Researcher: The target is a DUF5615 family PIN-like protein from Planctomycetota: MGMTLRYLLDENQRGVLWHVIQRHNARGIDPIDAVRVGDVPELPLGSDDATILRWAEREERILVTFDRSSMSQHLVEHQAAGNHCPGIFLVLSDSKPVNVVTFLVLAAYASESSEWRDWIKYVD

The starting nanobody, numbered sequentially along its chain, is: QVQLQESGGGTVQPGGSLKLSCSAAPEIASSIKVMGWFRQAPGQEREFVAGIILFDDFTYYADSVKGRFTISRDNAMNAVYLQMNSVKAEDTAVYYCAAGLRVRSLIPAEYYDYWGQGTQVTVSS

Computed backbone of the complex, before any changes:
């Protein structure tokens, strides 16, 4: 595993959060390594949650998502099948994008990847 | 100090019903993110029965109890229940309530931070 966390944004996160991340990265300090569902060849738009979770585990990326209702079920089923998740950061609907970016930076540079294994962390 | 307390155990006939309760001490209740029920029969390893993520009320059940048992909670969020219907001889076990402070997988026992002392359920004719 790398020393700095890496992220996968689900397709619902392709708008405002993505653009705030790109503006943050343009500053050149503490860059966030993020990719999006839809931009990765193996994860076209419309990829199901089980496929996303398997890809995220293989690529050692924490999933960043707004979608709470189906993700809990798929995470538990993923783990019941003997798999593990690097982590899920569930962004709450009233979160400000700048606060989410601050959290992503803090987690990436001040935490260890093992801390998030199989954890759904709600980000506000 | 007892942080989780199970109740409702006892003897029940095959095909019958029983309701287990678990109450959390006030000092941990607001910090709990997940609750689970586990069981251990004599000579067996402890196994997952049912769990609930308190944030979204997502529930998950072991295949052996799916359709027969229901996990639920009250609105005060200090207690969870396990409704056991259509019980079978293989349901005989000590039942443990468990609570976790992080939303993680519901199934591995090591993801739970607090454990009750257990309540016996015996299914006998």
């Amino acid at each position: 595993m790398g020393m700095t966390l890496r992220y996968l944004l689900d397709e619902n996160q392709r708008g405002v959060l993505w653009h705030v991340i790109q503006r943050h990265n343009a500053r050149g300090i503490d860059p966030i390594d993020a990719v999006r569902v839809g931009d990765v060849p193996e994860l076209p738009l419309g990829s199901d949650d089980a496929t996303i979770l398997r890809w995220a585990e293989r690529e050692e990326r924490i999933l960043v998502t707004f979608d709470r209702s189906s993700m809990s079920q798929h995470l538990v089923e993923h783990q019941a099948a003997g798999n593990h998740c690097p982590g899920i950061f569930l962004v709450l609907s009233d979160s400000k994008p700048v606060n989410v970016v601050t959290f992503l930076v803090l987690a990436a540079y001040a935490s260890e990847s093992s801390e998030w294994r199989d954890w759904i962390k709600y980000v506000d | 100090q007892v942080q989780l307390q199970e109740s409702g155990g006892g003897t029940v006939q095959p095909g019958g019903s029983l309701k287990l309760s678990c109450s959390a001490a006030p000092e941990i209740a607001s910090s709990i993110k997940v609750m689970g029920w586990f069981r251990q029969a004599p000579g067996q390893e402890r196994e997952f029965v049912a769990g609930i993520i308190l944030f979204d009320d997502f529930t998950y059940y072991a295949d052996s109890v799916k359709g027969r048992f229901t996990i639920s909670r009250d609105n005060a969020m200090n207690a969870v229940y396990l409704q056991m219907n259509s019980v079978k001889a293989e349901d005989t076990a000590v039942y443990y309530c468990a609570a976790g402070l992080r939303v993680r997988s519901l199934i591995p026992a090591e993801y739970y931070d607090y454990w009750g002392q257990g309540t016996q359920v015996t299914v006998s004719s």

Modeller: All structures and binding outcomes here are computed, not measured.

Researcher: The first trial pairs F58A in the binder's CDR2 loop with R104E in CDR3. What happens?

Modeller: Predicted affinity falls sharply. F58 originally rests against target S72, Q73 and V76, while R104 hydrogen-bonds to the backbone of target E115 and lies against D118 and W119. The variant has no reliable binding pose. Alanine removes packing surface and glutamate may repel target D118, but their effects cannot be separated.

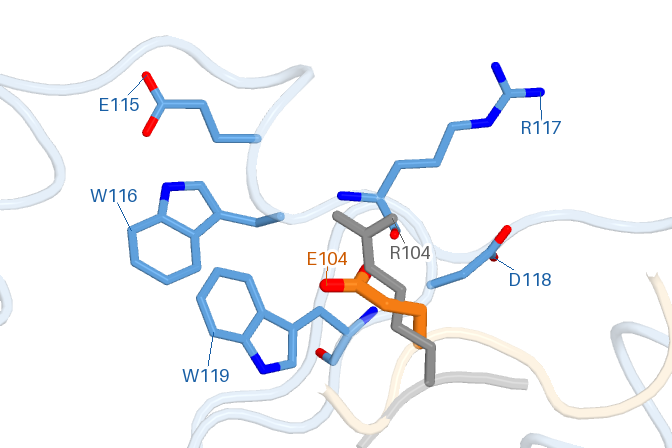
R104E is laid onto the earlier pose near target E115, D118 and W119, with the old side chain gray, the new one orange and target residues blue. Here and below, any dashes link polar atoms that lie close in one sampled model; the discussion ignores those that don't recur across predictions.

Researcher: Back on the starting design, what does F55R in CDR2 do?

Modeller: It is predicted to boost binding and is carried forward. Phenylalanine contacts target L92 and Y122. Arginine keeps the Y122 contact and forms a salt bridge with target D67, so its advantage may come from combining a long stem for packing with a charged tip.

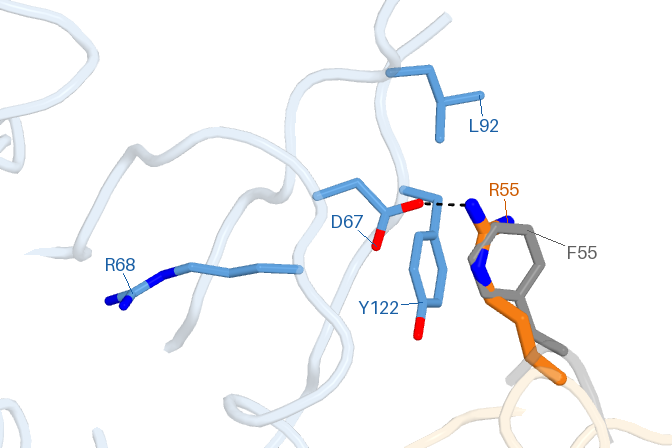
F55R is shown with target D67, R68, L92 and Y122.

Researcher: And Y111H, in CDR3?

Modeller: It ranks lower than the best design so far. Tyrosine lies against target D118 and hydrogen-bonds to it, whereas histidine only grazes target Q79 and D118, probably for lack of reach. Binder R104 also loses its bond to the backbone of target E115.

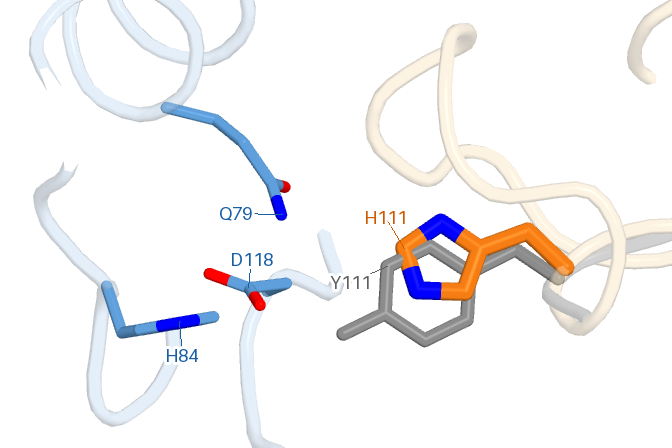
Y111H is shown with target Q79, H84 and D118.

Researcher: How do R55K and F58L fare together in CDR2?

Modeller: Predicted affinity falls steeply. R55's contacts with target D67 and Y122, and F58's with target S72, Q73 and V76, give way to an uncertain pose. Keeping positive charge and hydrophobicity is apparently not enough, though either mutation could be responsible.

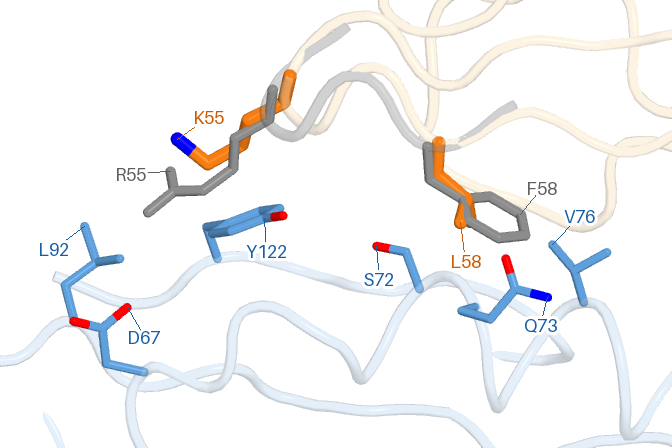
F58L and R55K are shown with target D67, S72, Q73, V76 and Y122.

Researcher: What about S105L in CDR3?

Modeller: That is predicted to diminish binding. Serine hydrogen-bonds to target Q79, while leucine presses against target Q79 and D118. Binder R104 gains a bond to the backbone of target R117, but a bulky hydrocarbon at 105 seems poorly suited to these polar neighbours.

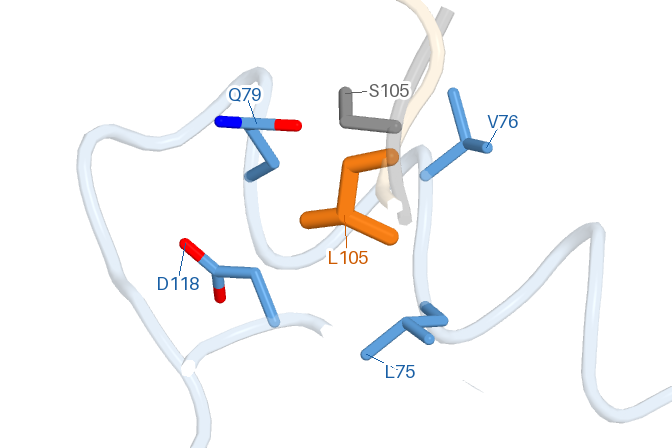
S105L is shown with target L75, V76, Q79 and D118.

Researcher: The next trial is Y60Q, in CDR2.

Modeller: It ranks far lower. Tyrosine covers V76 on a target helix, and with glutamine the binder cannot be placed reliably. A flexible amide is probably a poor substitute for a ring against that hydrophobic side chain.

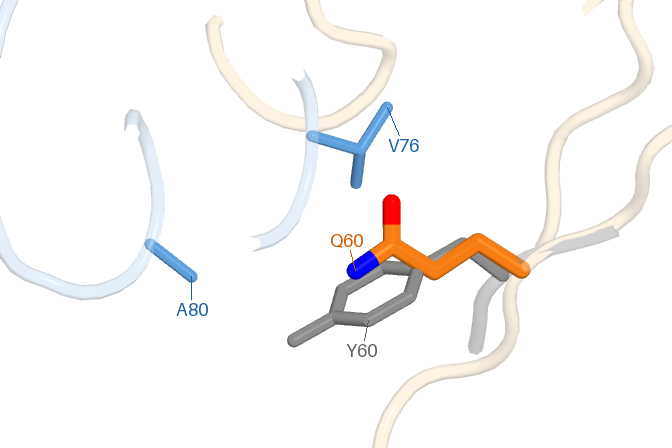
Y60Q is shown with target V76 and A80.

Researcher: What comes of R55Y in CDR2 with V103F in CDR3?

Modeller: Predicted affinity falls. Arginine's salt bridge to target D67 and contact with Y122 disappear, and tyrosine finds no lasting partner. At 103, phenylalanine keeps valine's packing and backbone hydrogen bond with target I120 and also reaches Y122. The lost charge is a plausible cause, but the bulkier 103 could contribute.

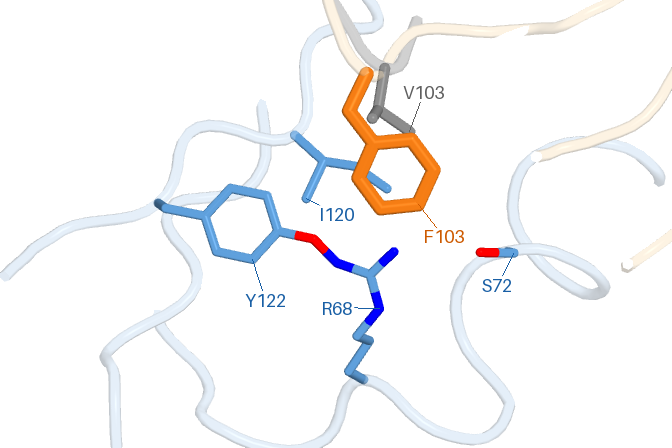
V103F is shown with target R68, S72, I120 and Y122.

Researcher: Returning to binder position 111, what does Y111R do?

Modeller: It is predicted to diminish binding greatly. Tyrosine's hydrogen bond and packing with target D118 give way to no dependable pose. Arginine could in principle pair with aspartate, so the result suggests that tyrosine's shape matters more here than opposite charge.

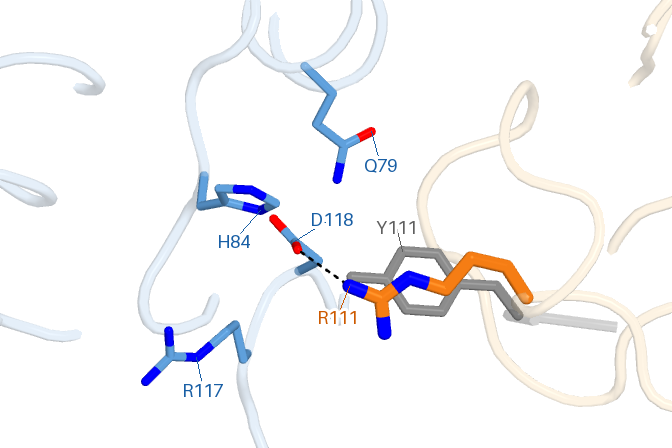
Y111R is shown with target Q79, H84, R117 and D118.

Researcher: And D56G in CDR2?

Modeller: The variant ranks much lower. Aspartate hydrogen-bonds to target S72, and with glycine the binder's placement becomes uncertain. Removing the polar side chain, loosening the loop, or both might explain this.

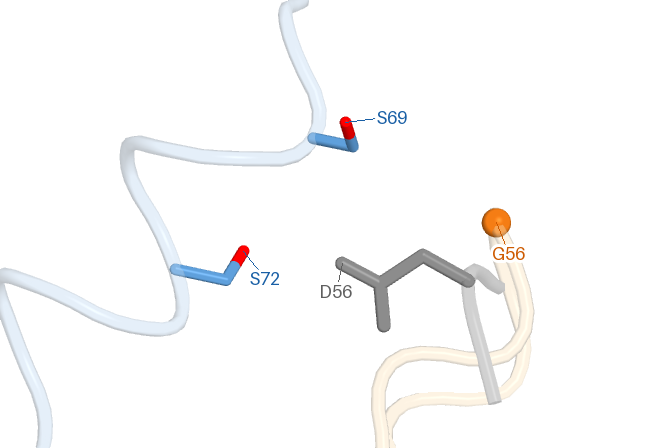
D56G is shown with target S69 and S72.

Researcher: How does Y111V compare with the best design so far?

Modeller: Predicted affinity falls. Valine loses tyrosine's hold on target D118 and makes no stable contact. Binder I107 gains contact with target V76, but binder R104 loses its bond to target E115. Taken with histidine and arginine, this suggests that the pose favors tyrosine's long ring and hydroxyl.

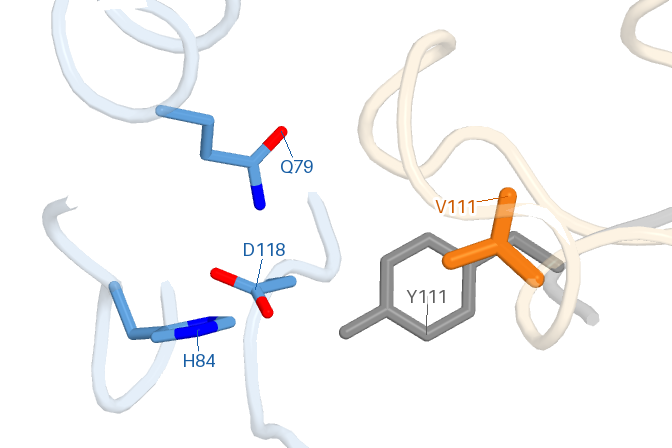
Y111V is shown with target Q79, H84 and D118.

Researcher: Suppose R55F in CDR2 is combined with S105N in CDR3.

Modeller: The pair ranks far lower. Beforehand, R55 engages target D67 and Y122, and S105 bonds to target Q79; afterwards no convincing pose emerges. This variant is simply the starting design plus S105N, which casts suspicion on asparagine. Like leucine, it may be too large there.

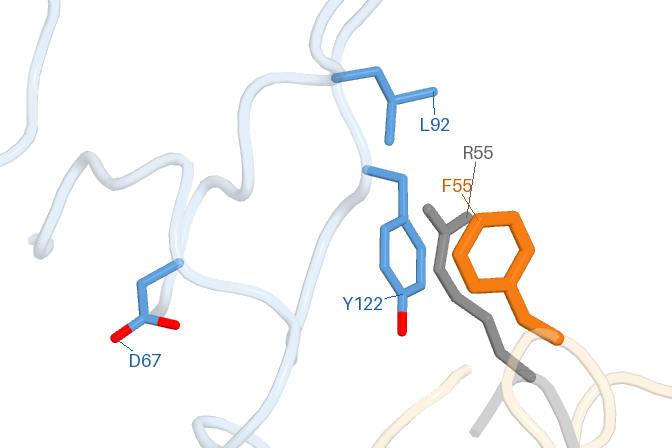
R55F is shown with target D67, L92 and Y122.

Researcher: What does P108L in CDR3 do?

Modeller: Predicted affinity rises sharply, and P108L joins F55R in the best design so far. Proline has no persistent contact, and leucine only brushes target H84. Elsewhere, binder Y60 gains contact with target Q73, binder I107 meets target Q79, and binder R104 bonds to the backbone of target R117. Meanwhile R55 loses its salt bridge to target D67, D56 its bond to target S72, and F58 its contact with target V76. Leucine's own contact hardly explains the gain; removing proline may let the loop settle differently.

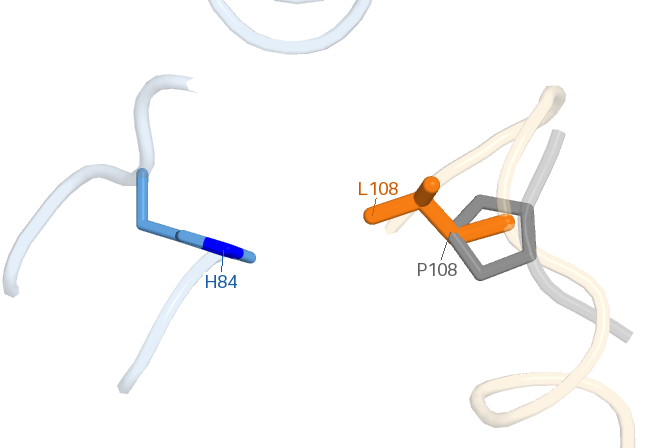
P108L is shown with target H84.

Researcher: On that design, what about the neighbouring mutation I107G?

Modeller: It is predicted to diminish binding substantially. Isoleucine sits against target Q79 and A80, while glycine holds neither. The pose shifts, and binder R104 loses hydrogen bonds to target Q79 and R117. In this version of the loop, isoleucine may act as a brace.

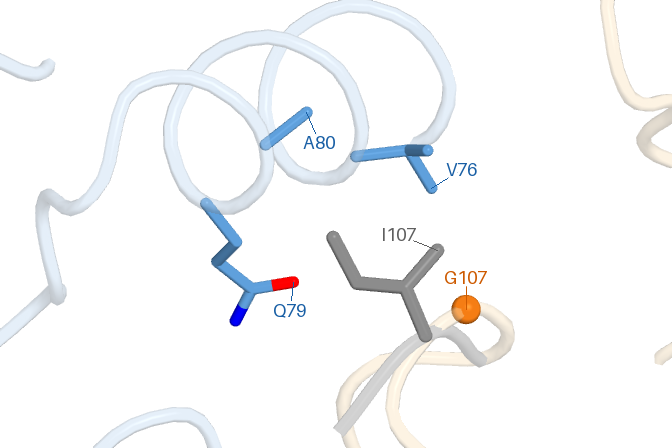
I107G is shown with target V76, Q79 and A80.

Researcher: And S105G together with I107G?

Modeller: This ranks higher, and both mutations are kept. Serine's bond to target Q79 and isoleucine's packing give way to backbone interactions: both glycines hydrogen-bond to Q79, and G105 also bonds to the backbone of target D118. Binder framework residue F48 now meets target V76, R55 forms a salt bridge with target D124, and D56 bonds to target Y122. F58 leaves target S72 and Q73, and R104 loses its backbone bond to target Q79.

Only S105G separates this variant from the previous trial, so it rescues I107G, perhaps by letting the backbone approach more closely. Its effect without I107G is unknown.

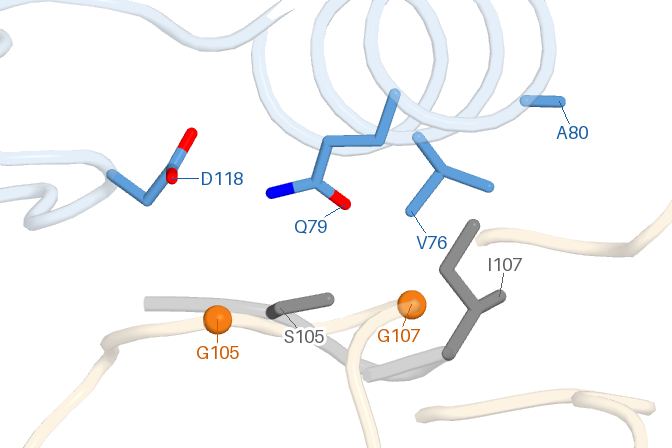
I107G and S105G are shown with target V76, Q79, A80 and D118.

Researcher: Staying in CDR3, how do V103L and L108G fare?

Modeller: Predicted affinity falls. Leucine at 103 preserves the backbone bond and packing with target I120 but lacks valine's contact with Y122. L108, by now resting on target Q79, becomes a glycine with no regular partner. The binder moves: I53 meets target S72, F58 regains target Q73, and R55 switches from target D124 to D67. F48 loses target V76, and D56 its bond to target Y122. Neither mutation can be singled out.

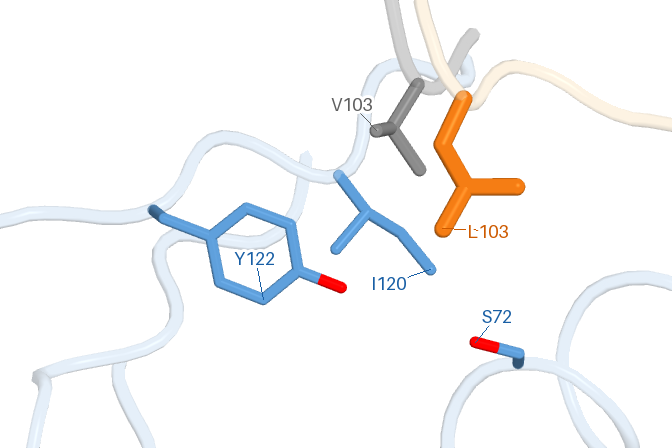
V103L is shown with target S72, I120 and Y122.

Researcher: What about T59L in CDR2?

Modeller: Predicted affinity is essentially unchanged, so threonine stays. Either residue merely skims target S72 and Q73, which may explain the tolerance. Binder L106 gains contact with target V76 without evident benefit.

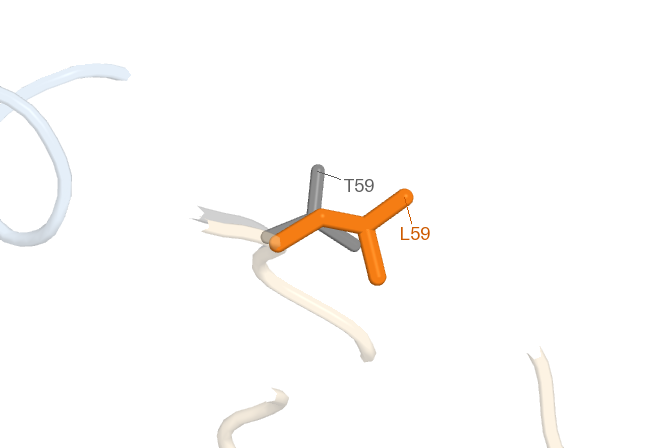
T59L is shown with no target residue close enough to be drawn.

Researcher: And R55G with F58V, in the same loop?

Modeller: They rank far lower. Glycine gives up arginine's salt bridge to target D124 and contact with Y122. F58 lies against target R68 and S69, whereas valine meets target Q73 in a shifted pose. Binder D56 trades target Y122 for S72, and F48 loses target V76. New contacts from Y60 to target A80 and from R104 to target D118 do not compensate. Shrinking both side chains probably undermines CDR2's fit, though their shares are unknown.

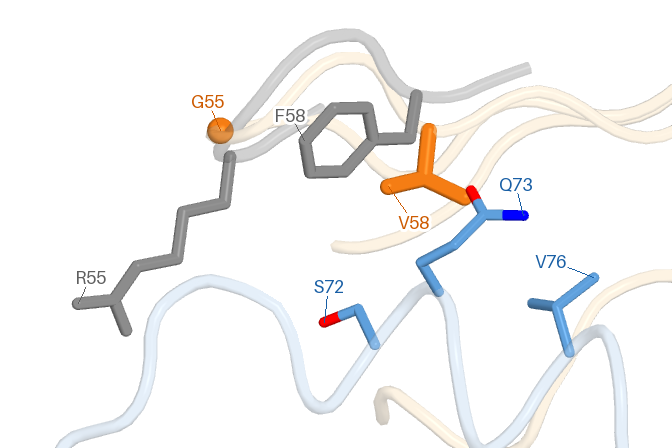
F58V and R55G are shown with target S72, Q73 and V76, with the old binder laid onto the new pose.

Researcher: Which design is best overall?

Modeller: The one carrying F55R, S105G, I107G and P108L. It ranks far higher than the start, with a confidently predicted interface. Its sequence is: QVQLQESGGGTVQPGGSLKLSCSAAPEIASSIKVMGWFRQAPGQEREFVAGIILRDDFTYYADSVKGRFTISRDNAMNAVYLQMNSVKAEDTAVYYCAAGLRVRGLGLAEYYDYWGQGTQVTVSS

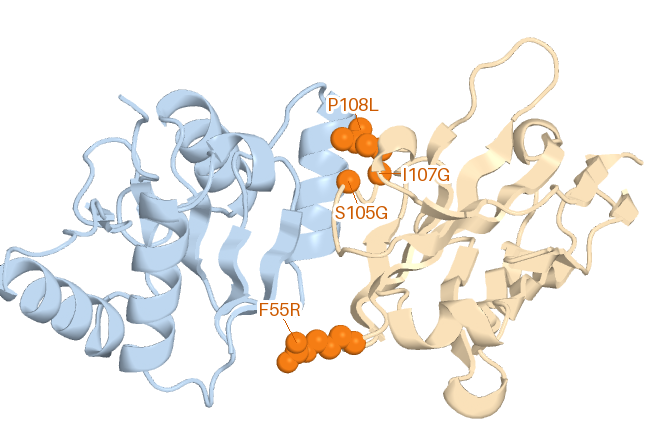
The whole final complex shows the target in pale blue and the binder in pale orange, with side chains that differ from the start as orange spheres.

Researcher: What does this target want from a binder?

Modeller: The predictions favor a CDR3 that bonds through its backbone: V103 to target strand residue I120, G105 to target D118, and both G105 and G107 to target Q79. Around these, the long side chains of R102 and R104 lie on target W119, with R104 also bonding to the target backbone at S114, E115 and R117. Hydrophobic L106 meets target S72 and L75, and leucine is preferred to proline at 108.

In CDR2, they favor arginine at 55 within reach of a target aspartate, aspartate at 56 for hydrogen bonding, and tyrosine at 60 against the target helix around V76. Phenylalanine at 58 seems worth keeping, although it is only changed in pairs. The framework adds F48 against target V76 and a salt bridge from K66 to target E77.

The predictions disfavor larger residues at 105, glycine at 107 while serine remains at 105, and shrinking 55 and 58 together. They also disfavor replacing Y111 in the earlier pose, although it is not among the final contacts. A mutation's predicted value here can depend on its neighbours, so one that loses alone may still be worth trying in combination.